Researcher: What is the target, and where does the binder sit?

Modeller: The target is a putative sensor/response hybrid from Alteromonas, possibly just one domain of it. An 81-residue minibinder covers a mostly helical site, where hydrophobic patches lie among charged side chains.

Researcher: The target sequence is: MSFESTSLWLREKALQRLAGNHALLKRVVEMFIDQIDEKHLTLTTAVSNRNLEDVRFTSHAIKGVSGDVGAEALRQKASSIEILSASGDWNEIEVNVSALASVIDATKSEMAAAHA

The starting binder is: LKGLNAEELKNIVRFIFSLINLYLDEGGEEAAMRRALSRLGMSREEFEDLQRRLYEKDPEAYLKLKRGYDAEIREFERRMQ

The two are predicted to dock like this:
Amino acid sequence: MSFESTSLWLREKALQRLAGNHALLKRVVEMFIDQIDEKHLTLTTAVSNRNLEDVRFTSHAIKGVSGDVGAEALRQKASSIEILSASGDWNEIEVNVSALASVIDATKSEMAAAHA
Amino acid sequence: LKGLNAEELKNIVRFIFSLINLYLDEGGEEAAMRRALSRLGMSREEFEDLQRRLYEKDPEAYLKLKRGYDAEIREFERRMQ
Repeated sequence: MSFESTSLWLREKALQRLAGNHALLKRVVEMFIDQIDEKHLTLTTAVSNRNLEDVRFTSHAIKGVSGDVGAEALRQKASSIEILSASGDWNEIEVNVSALASVIDATKSEMAAAHA
Repeated sequence: LKGLNAEELKNIVRFIFSLINLYLDEGGEEAAMRRALSRLGMSREEFEDLQRRLYEKDPEAYLKLKRGYDAEIREFERRMQ
């Protein structure tokens, strides 16, 4: 592939944000992994119900925690969904919410592989 | 979590607010806070201490974070009507 992917996990940056606390980073990553599939389901349900407020609120929450844990690809996708929710472009919202599944899977795999 | 400078305190407090927001739809602010802090192994007293320490070192940074968090809580509560 001639293009570089957006970083799936900026581990060192996340560690620095947590003041170098490895134990805290481990707990945070475990919480993120435990919850992210449910939040994706919430987004999918909001799209199915055409509920823009739920799309915005949930994508905002995903964006915030993804940024904090260093899940940059997820943060960028969630940010795009949050922006789209302001315009109500349901075709683009559906495309981006559907695309989250693969980004979530890749991110969780990287976190699991490097997780001590 | 001793000896943290203002930037480190800000990052951790912001992070905890983000976790609380992530759990809001599972029972509201009080339940979300208990769940987030429990998963972090952090007491409410410890989190209040982190907030107090941030305010002492950089009140503008703390108030900015707190206003953003409060706005998110109000948005959640409005959506639940």

Modeller: Binder helix 1 lies along target L18, M31, V65 and D68, helix 2 also meets M31, and helix 4 faces target F57 and H60. Every structure and outcome here is a computed prediction, not a laboratory measurement.

Researcher: Binder N21 only grazes target F57, H60 and A61, while binder E72 hydrogen-bonds to H60. What does N21->H/E72->Y do?

Modeller: It ranks higher than the start and becomes the reference, the design that subsequent mutants build on and are compared with. Binder Y72 rests against target F57 and H60 and hydrogen-bonds to the F57 backbone, while binder H21 makes no lasting contact. Aromatic packing probably helps, though the mutations are not separated.

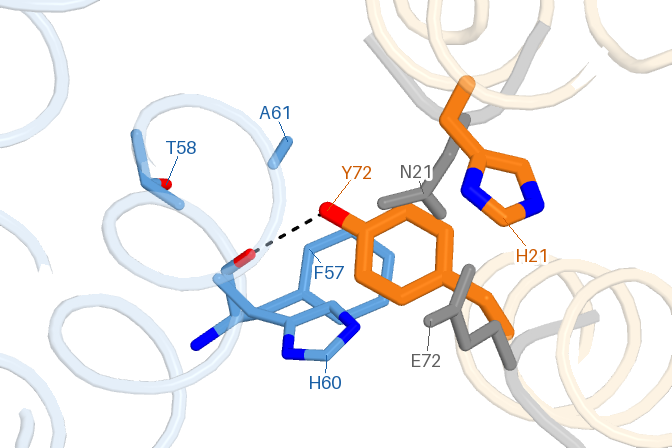
N21->H/E72->Y near target F57 and H60, with old side chains gray, new ones orange and target residues blue. Each close-up shows one of several predicted models, with close polar atoms joined by dashes; the text goes by what most predictions agree on, which may be fewer bonds.

Researcher: Binder R39 touches target M31 and forms a salt bridge with D34; binder E75 pairs with target R56 and touches F57. How does R39->K/E75->W fare?

Modeller: It scores far below the reference. Both salt bridges vanish, although binder W75 contacts target E53, D54 and F57. Lost charge pairing or tryptophan's bulk could be responsible.

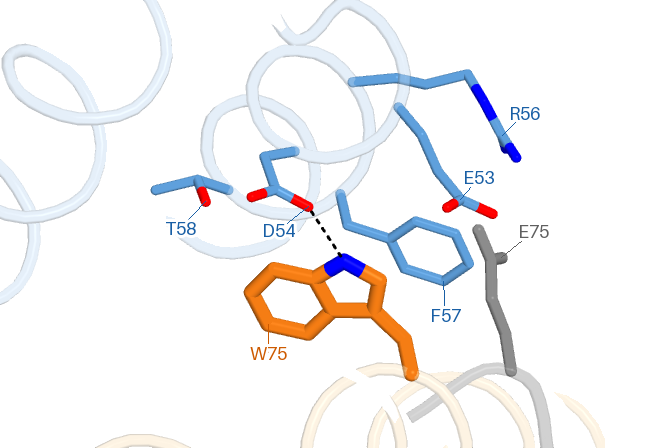
E75->W beside target E53, D54, R56 and F57.

Researcher: In helix 2, binder A36 hardly reaches target M31, while binder L40 contacts target L24, R27 and M31. What about A36->M/L40->V?

Modeller: The ranking is about the same, so the reference stays. Binder M36 picks up target M31 as binder V40 lets go of it, so the changes may offset each other.

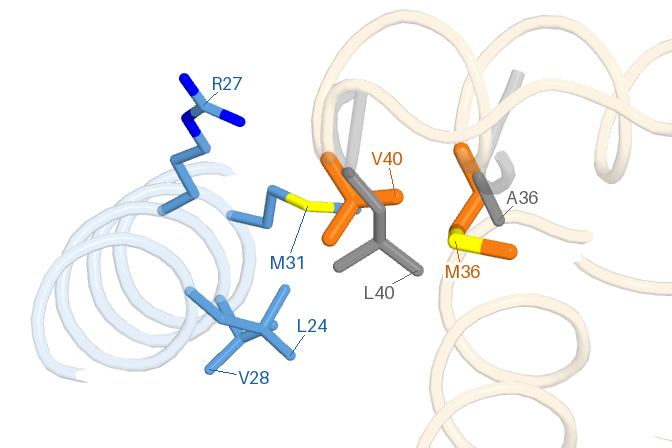
A36->M/L40->V with target L24, R27, V28 and M31.

Researcher: And E75->W/R79->K? Binder E75 pairs with target R56, and binder R79 lies across target E53, D54 and F57, pairing with D54.

Modeller: This mutant is predicted to bind much more weakly. Binder K79 keeps its salt bridge, but the one to target R56 goes. Binder K79 and F76 lose target F57, and binder Y72 loses target H60, suggesting that the pair disturbs how helix 4 sits.

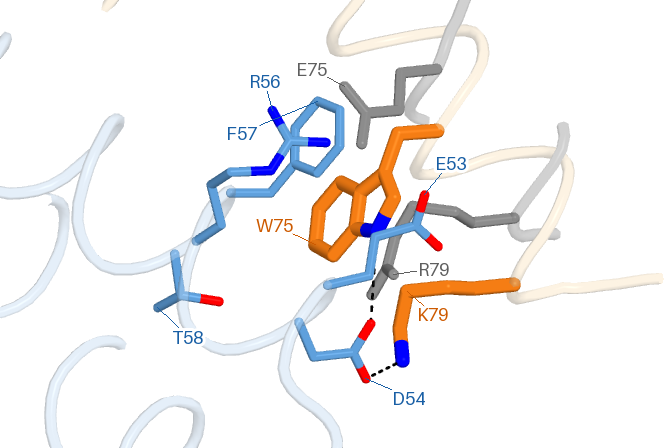
E75->W/R79->K facing target E53, D54, R56 and F57.

Researcher: Binder L22 nestles against target Q35, K39 and V65, and binder Y72 against target F57 and H60. What follows from L22->F/Y72->N?

Modeller: The modelled interface deteriorates sharply. Binder F22 reaches further, to target M31, I36 and I62, but binder N72 scarcely meets the target. Losing the tyrosine's packing or crowding position 22 could explain it; extra contacts alone guarantee nothing.

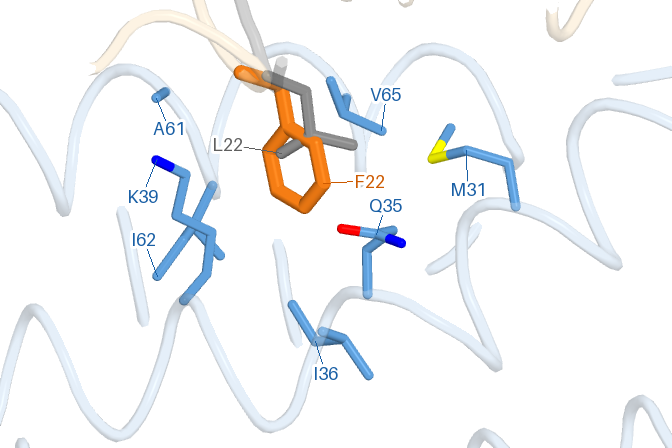
L22->F among target M31, Q35, I36, K39, I62 and V65.

Researcher: Binder F15 contacts target L18, V28, D68 and V69, and binder R39 pairs with target D34. How does F15->K/R39->N compare?

Modeller: It ranks far lower. Binder K15 hydrogen-bonds to the target D68 backbone but gives up V28 and V69, and binder N39 lacks the salt bridge. Placing a charge beside hydrophobic residues may account for part of the cost.

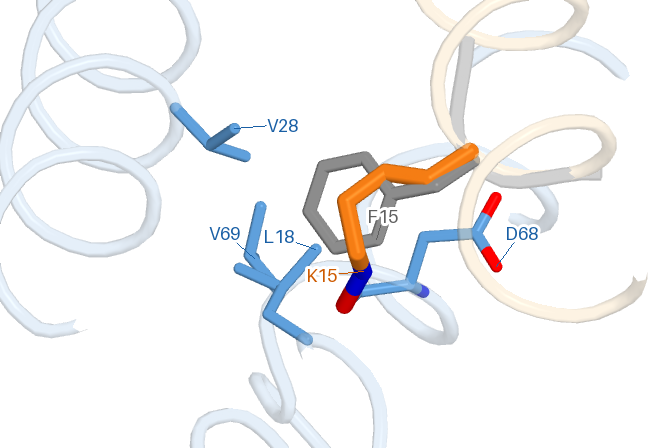
F15->K near target L18, V28, D68 and V69.

Researcher: What about N11->Y/F15->W? Binder N11 leans on target R17, and binder F15 occupies that same patch.

Modeller: The pair is predicted to impair binding greatly. Binder Y11 and W15 keep most of the old contacts, though target V69 is lost, as is binder R78's salt bridge to target E53. The larger rings may fit poorly, but the contacts hardly explain so large a drop.

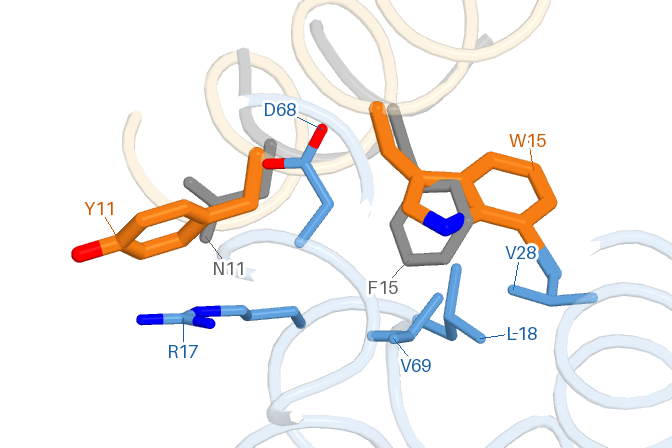
N11->Y/F15->W with target R17, L18, V28, D68 and V69.

Researcher: Binder S18, in helix 1, touches target V65 and hydrogen-bonds to D68. What happens with S18->N alone?

Modeller: The modelled interface improves, and this mutant becomes the reference. Asparagine keeps both interactions and adds packing and a hydrogen bond at the backbone of target G64. Glycine leaves its backbone accessible, and the longer amide seems able to reach it.

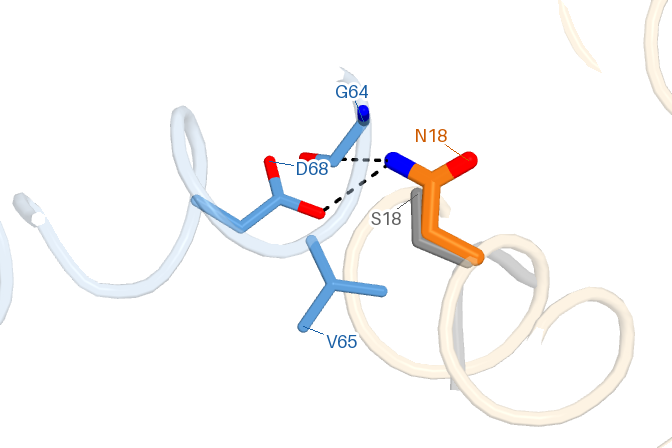
S18->N beside target G64, V65 and D68.

Researcher: Binder I12 touches target L18, and binder D25, in a loop, pairs with target K39. What does I12->S/D25->A do?

Modeller: It scores level with the reference and is not kept. Both smaller side chains nearly lose touch with their partners, while binder N11 gains a hydrogen bond to the target R17 backbone. The old contacts appear dispensable or compensated.

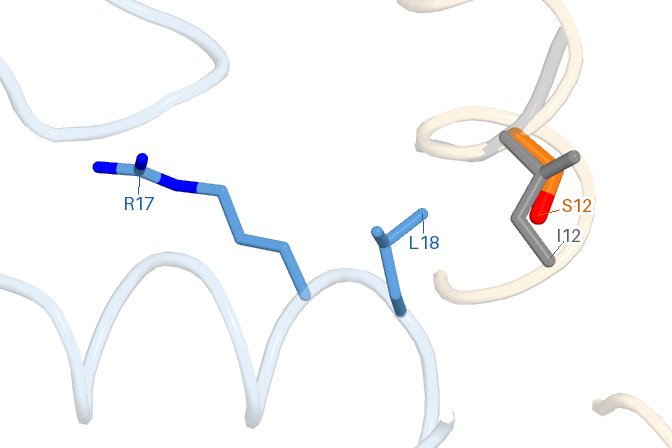
I12->S near target R17 and L18.

Researcher: Binder F76, in helix 4, rests on target F57. How about F76->L?

Modeller: That mutant is predicted to bind more weakly. Leucine still touches target F57, but may match its flat ring less well than phenylalanine does. Polar contacts from the binder's loop to target Q35 and K39 also disappear.

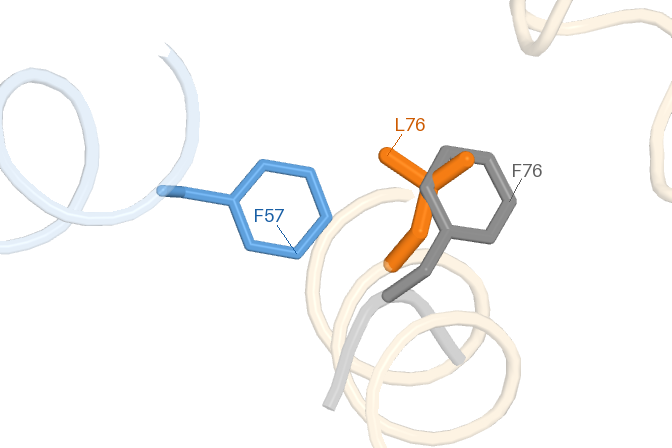
F76->L next to target F57.

Researcher: Binder R14 forms a salt bridge with target D68, and binder R79 with target D54. Where does R14->Y/R79->I land?

Modeller: It scores far below the reference. Binder Y14 only skims target D68, and binder I79 touches target E53 and F57 without pairing with D54. These acidic residues probably favor positive partners, though the loss cannot be assigned to either mutation.

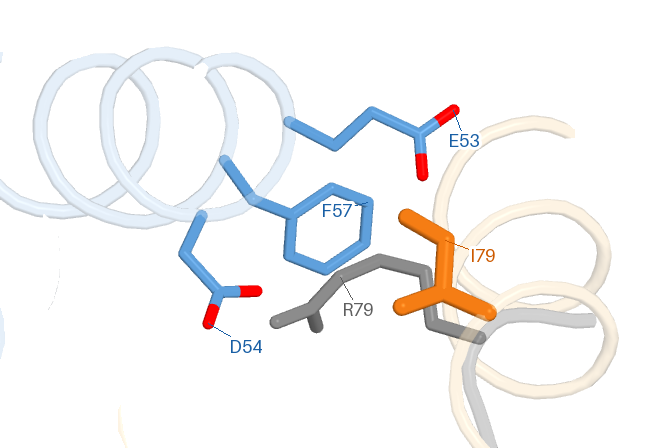
R79->I facing target E53, D54 and F57.

Researcher: Binder Y23 lies against target M31 and Q35, while binder L24 has no persistent contact. What about Y23->S/L24->A?

Modeller: It ranks lower. Neither small replacement makes much contact, and neighboring binder residues lose polar links to target Q35 and K39. Removing the ring that covers target M31 is a plausible cause.

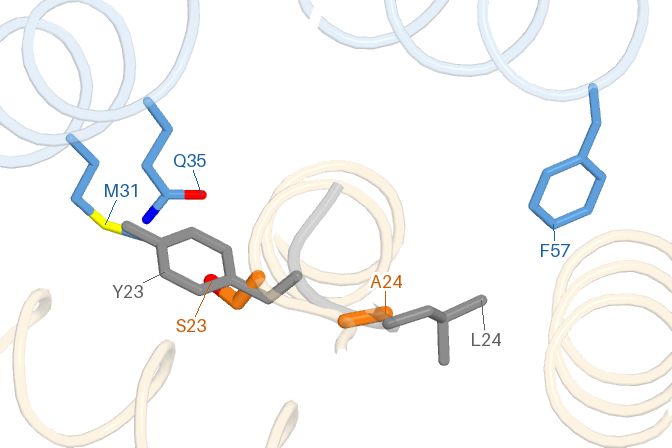
Y23->S/L24->A with target M31, Q35 and F57.

Researcher: Binder R39 still touches target M31 and pairs with D34. What does R39->M do by itself?

Modeller: Predicted binding is essentially unchanged, and the reference keeps arginine. Methionine retains the contact with target M31 and adds a backbone hydrogen bond to R27. The salt bridge thus looks replaceable, and its loss alone is unlikely to explain the earlier drops involving this position.

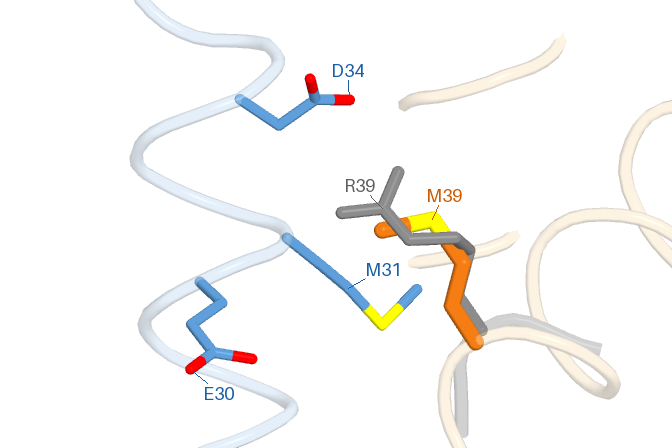
R39->M near target E30, M31 and D34.

Researcher: And A36->V, where the binder's alanine only brushes target M31?

Modeller: This mutant is predicted to bind more tightly and becomes the reference. Valine settles against target M31, binder Y23 gains a hydrogen bond to that residue's backbone, and binder L22 reaches target F32. A little more hydrophobic bulk probably fills a gap, this time with binder L40 intact.

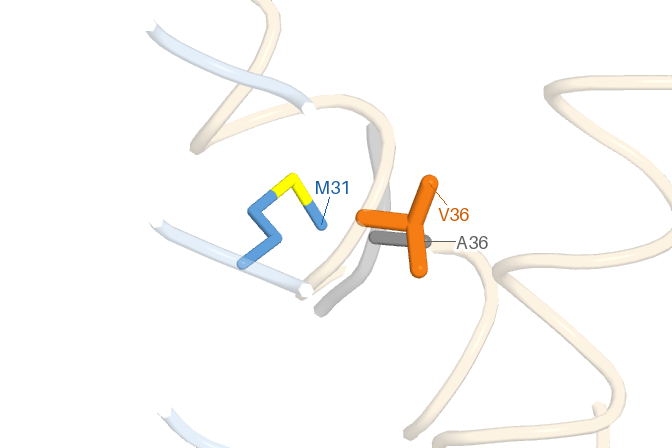
A36->V beside target M31.

Researcher: Binder F15 now contacts target R17, L18, V28, D68 and V69, while binder M42, in a loop, has no stable partner. How does F15->A/M42->I fare?

Modeller: It ranks higher, and both mutations join the reference. Binder A15 touches only target D68, and binder I42 just grazes target L24. However, binder I12 now reaches target L24, and binder N11 hydrogen-bonds to the target R17 backbone. Removing the ring may let helix 1 settle better, though the loop mutation could contribute.

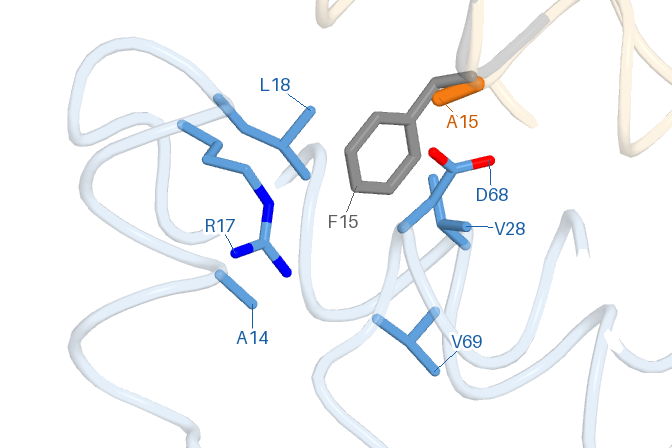
F15->A among target R17, L18, V28, D68 and V69.

Researcher: Binder D25 pairs with target K39 but lies near the like-charged E38; binder Y72 engages target F57 and H60. What about D25->E/Y72->I?

Modeller: The ranking hardly moves, so neither is kept. Binder E25 has no regular contact, and binder I72 retains only packing against target F57. Binder H21 now meets target F57 and H60, perhaps making up for the tyrosine.

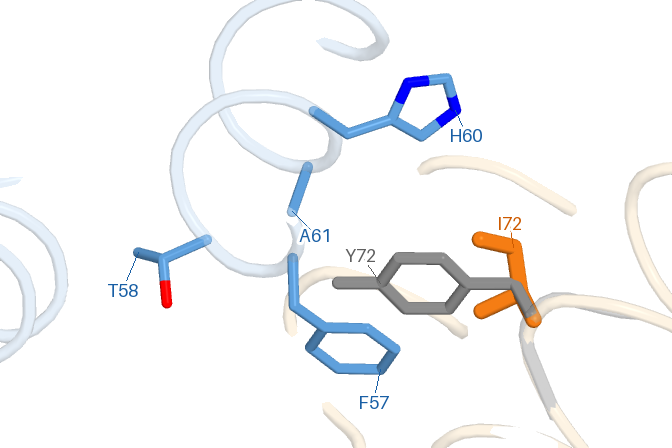
Y72->I near target F57, T58, H60 and A61.

Researcher: Binder A15 touches just target D68. What does A15->K do?

Modeller: It is predicted to impair binding. Lysine reaches target L18 and hydrogen-bonds to the D68 backbone without forming a salt bridge, while binder N18 loses target V65. A long, charged side chain seems ill suited here, consistent with the earlier lysine mutant.

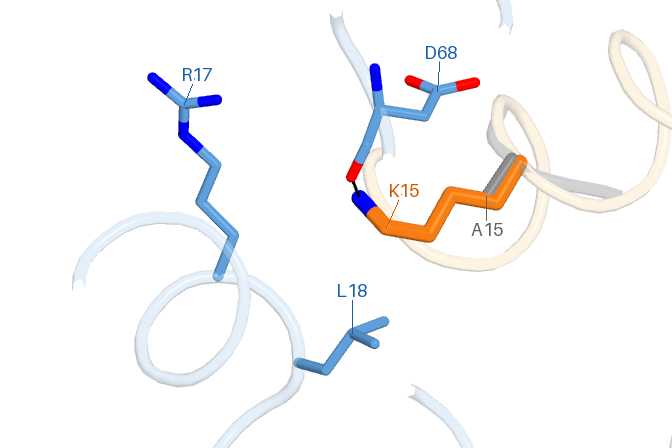
A15->K with target R17, L18 and D68.

Researcher: Binder R35 is at the edge of contact with target M31, and binder E75 pairs with target R56 near E53. How does R35->V/E75->Y compare?

Modeller: It ranks about even with the reference, which stays. Binder V35 remains peripheral, while binder Y75 trades the salt bridge for packing on target E53, D54 and F57 and a hydrogen bond to D54. That bridge therefore seems optional. Tryptophan makes similar contacts, so its mutants may suffer from its size or their accompanying mutations.

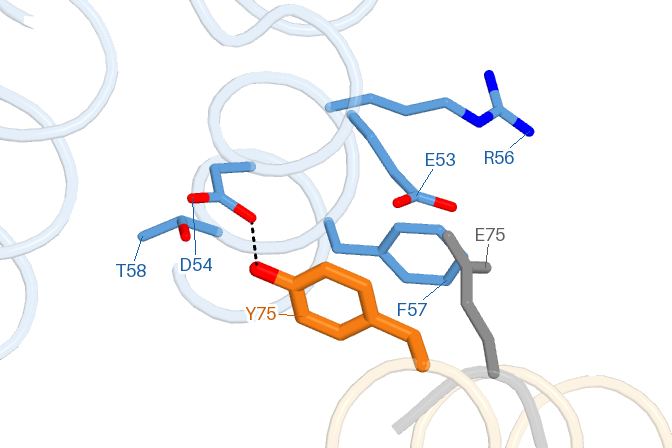
E75->Y facing target E53, D54, R56 and F57.

Researcher: Which design ranks highest overall?

Modeller: The one carrying F15->A/S18->N/N21->H/A36->V/M42->I/E72->Y. It scores far above the start, and its interface is predicted with confidence. Its sequence is: LKGLNAEELKNIVRAIFNLIHLYLDEGGEEAAMRRVLSRLGISREEFEDLQRRLYEKDPEAYLKLKRGYDAYIREFERRMQ

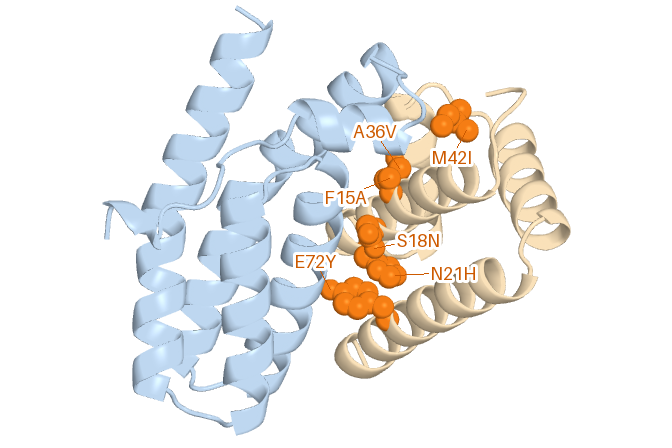
The final complex, with the target pale blue, the binder pale orange and side chains that differ from the start as orange spheres.

Researcher: What does this target want from a binder?

Modeller: On binder helix 1, the predictions favor an amide at 18 to reach target G64 and D68, and apparently a small residue at 15. Around target M31 and V65, they favor hydrophobic cover from binder L19, L22, Y23, V36 and L40. At target F57, they prefer phenylalanine to leucine at binder 76, with a substantial packing residue such as tyrosine at 72. Binder R14 and R79 seem worth keeping opposite target D68 and D54, whereas the salt bridges from binder 25, 39 and 75 appear negotiable.

The predictions disfavor lysine at binder 15. On evidence from paired mutations only, they also discourage tryptophan at 15 or 75, phenylalanine at 22, and small polar residues at 23 or 72.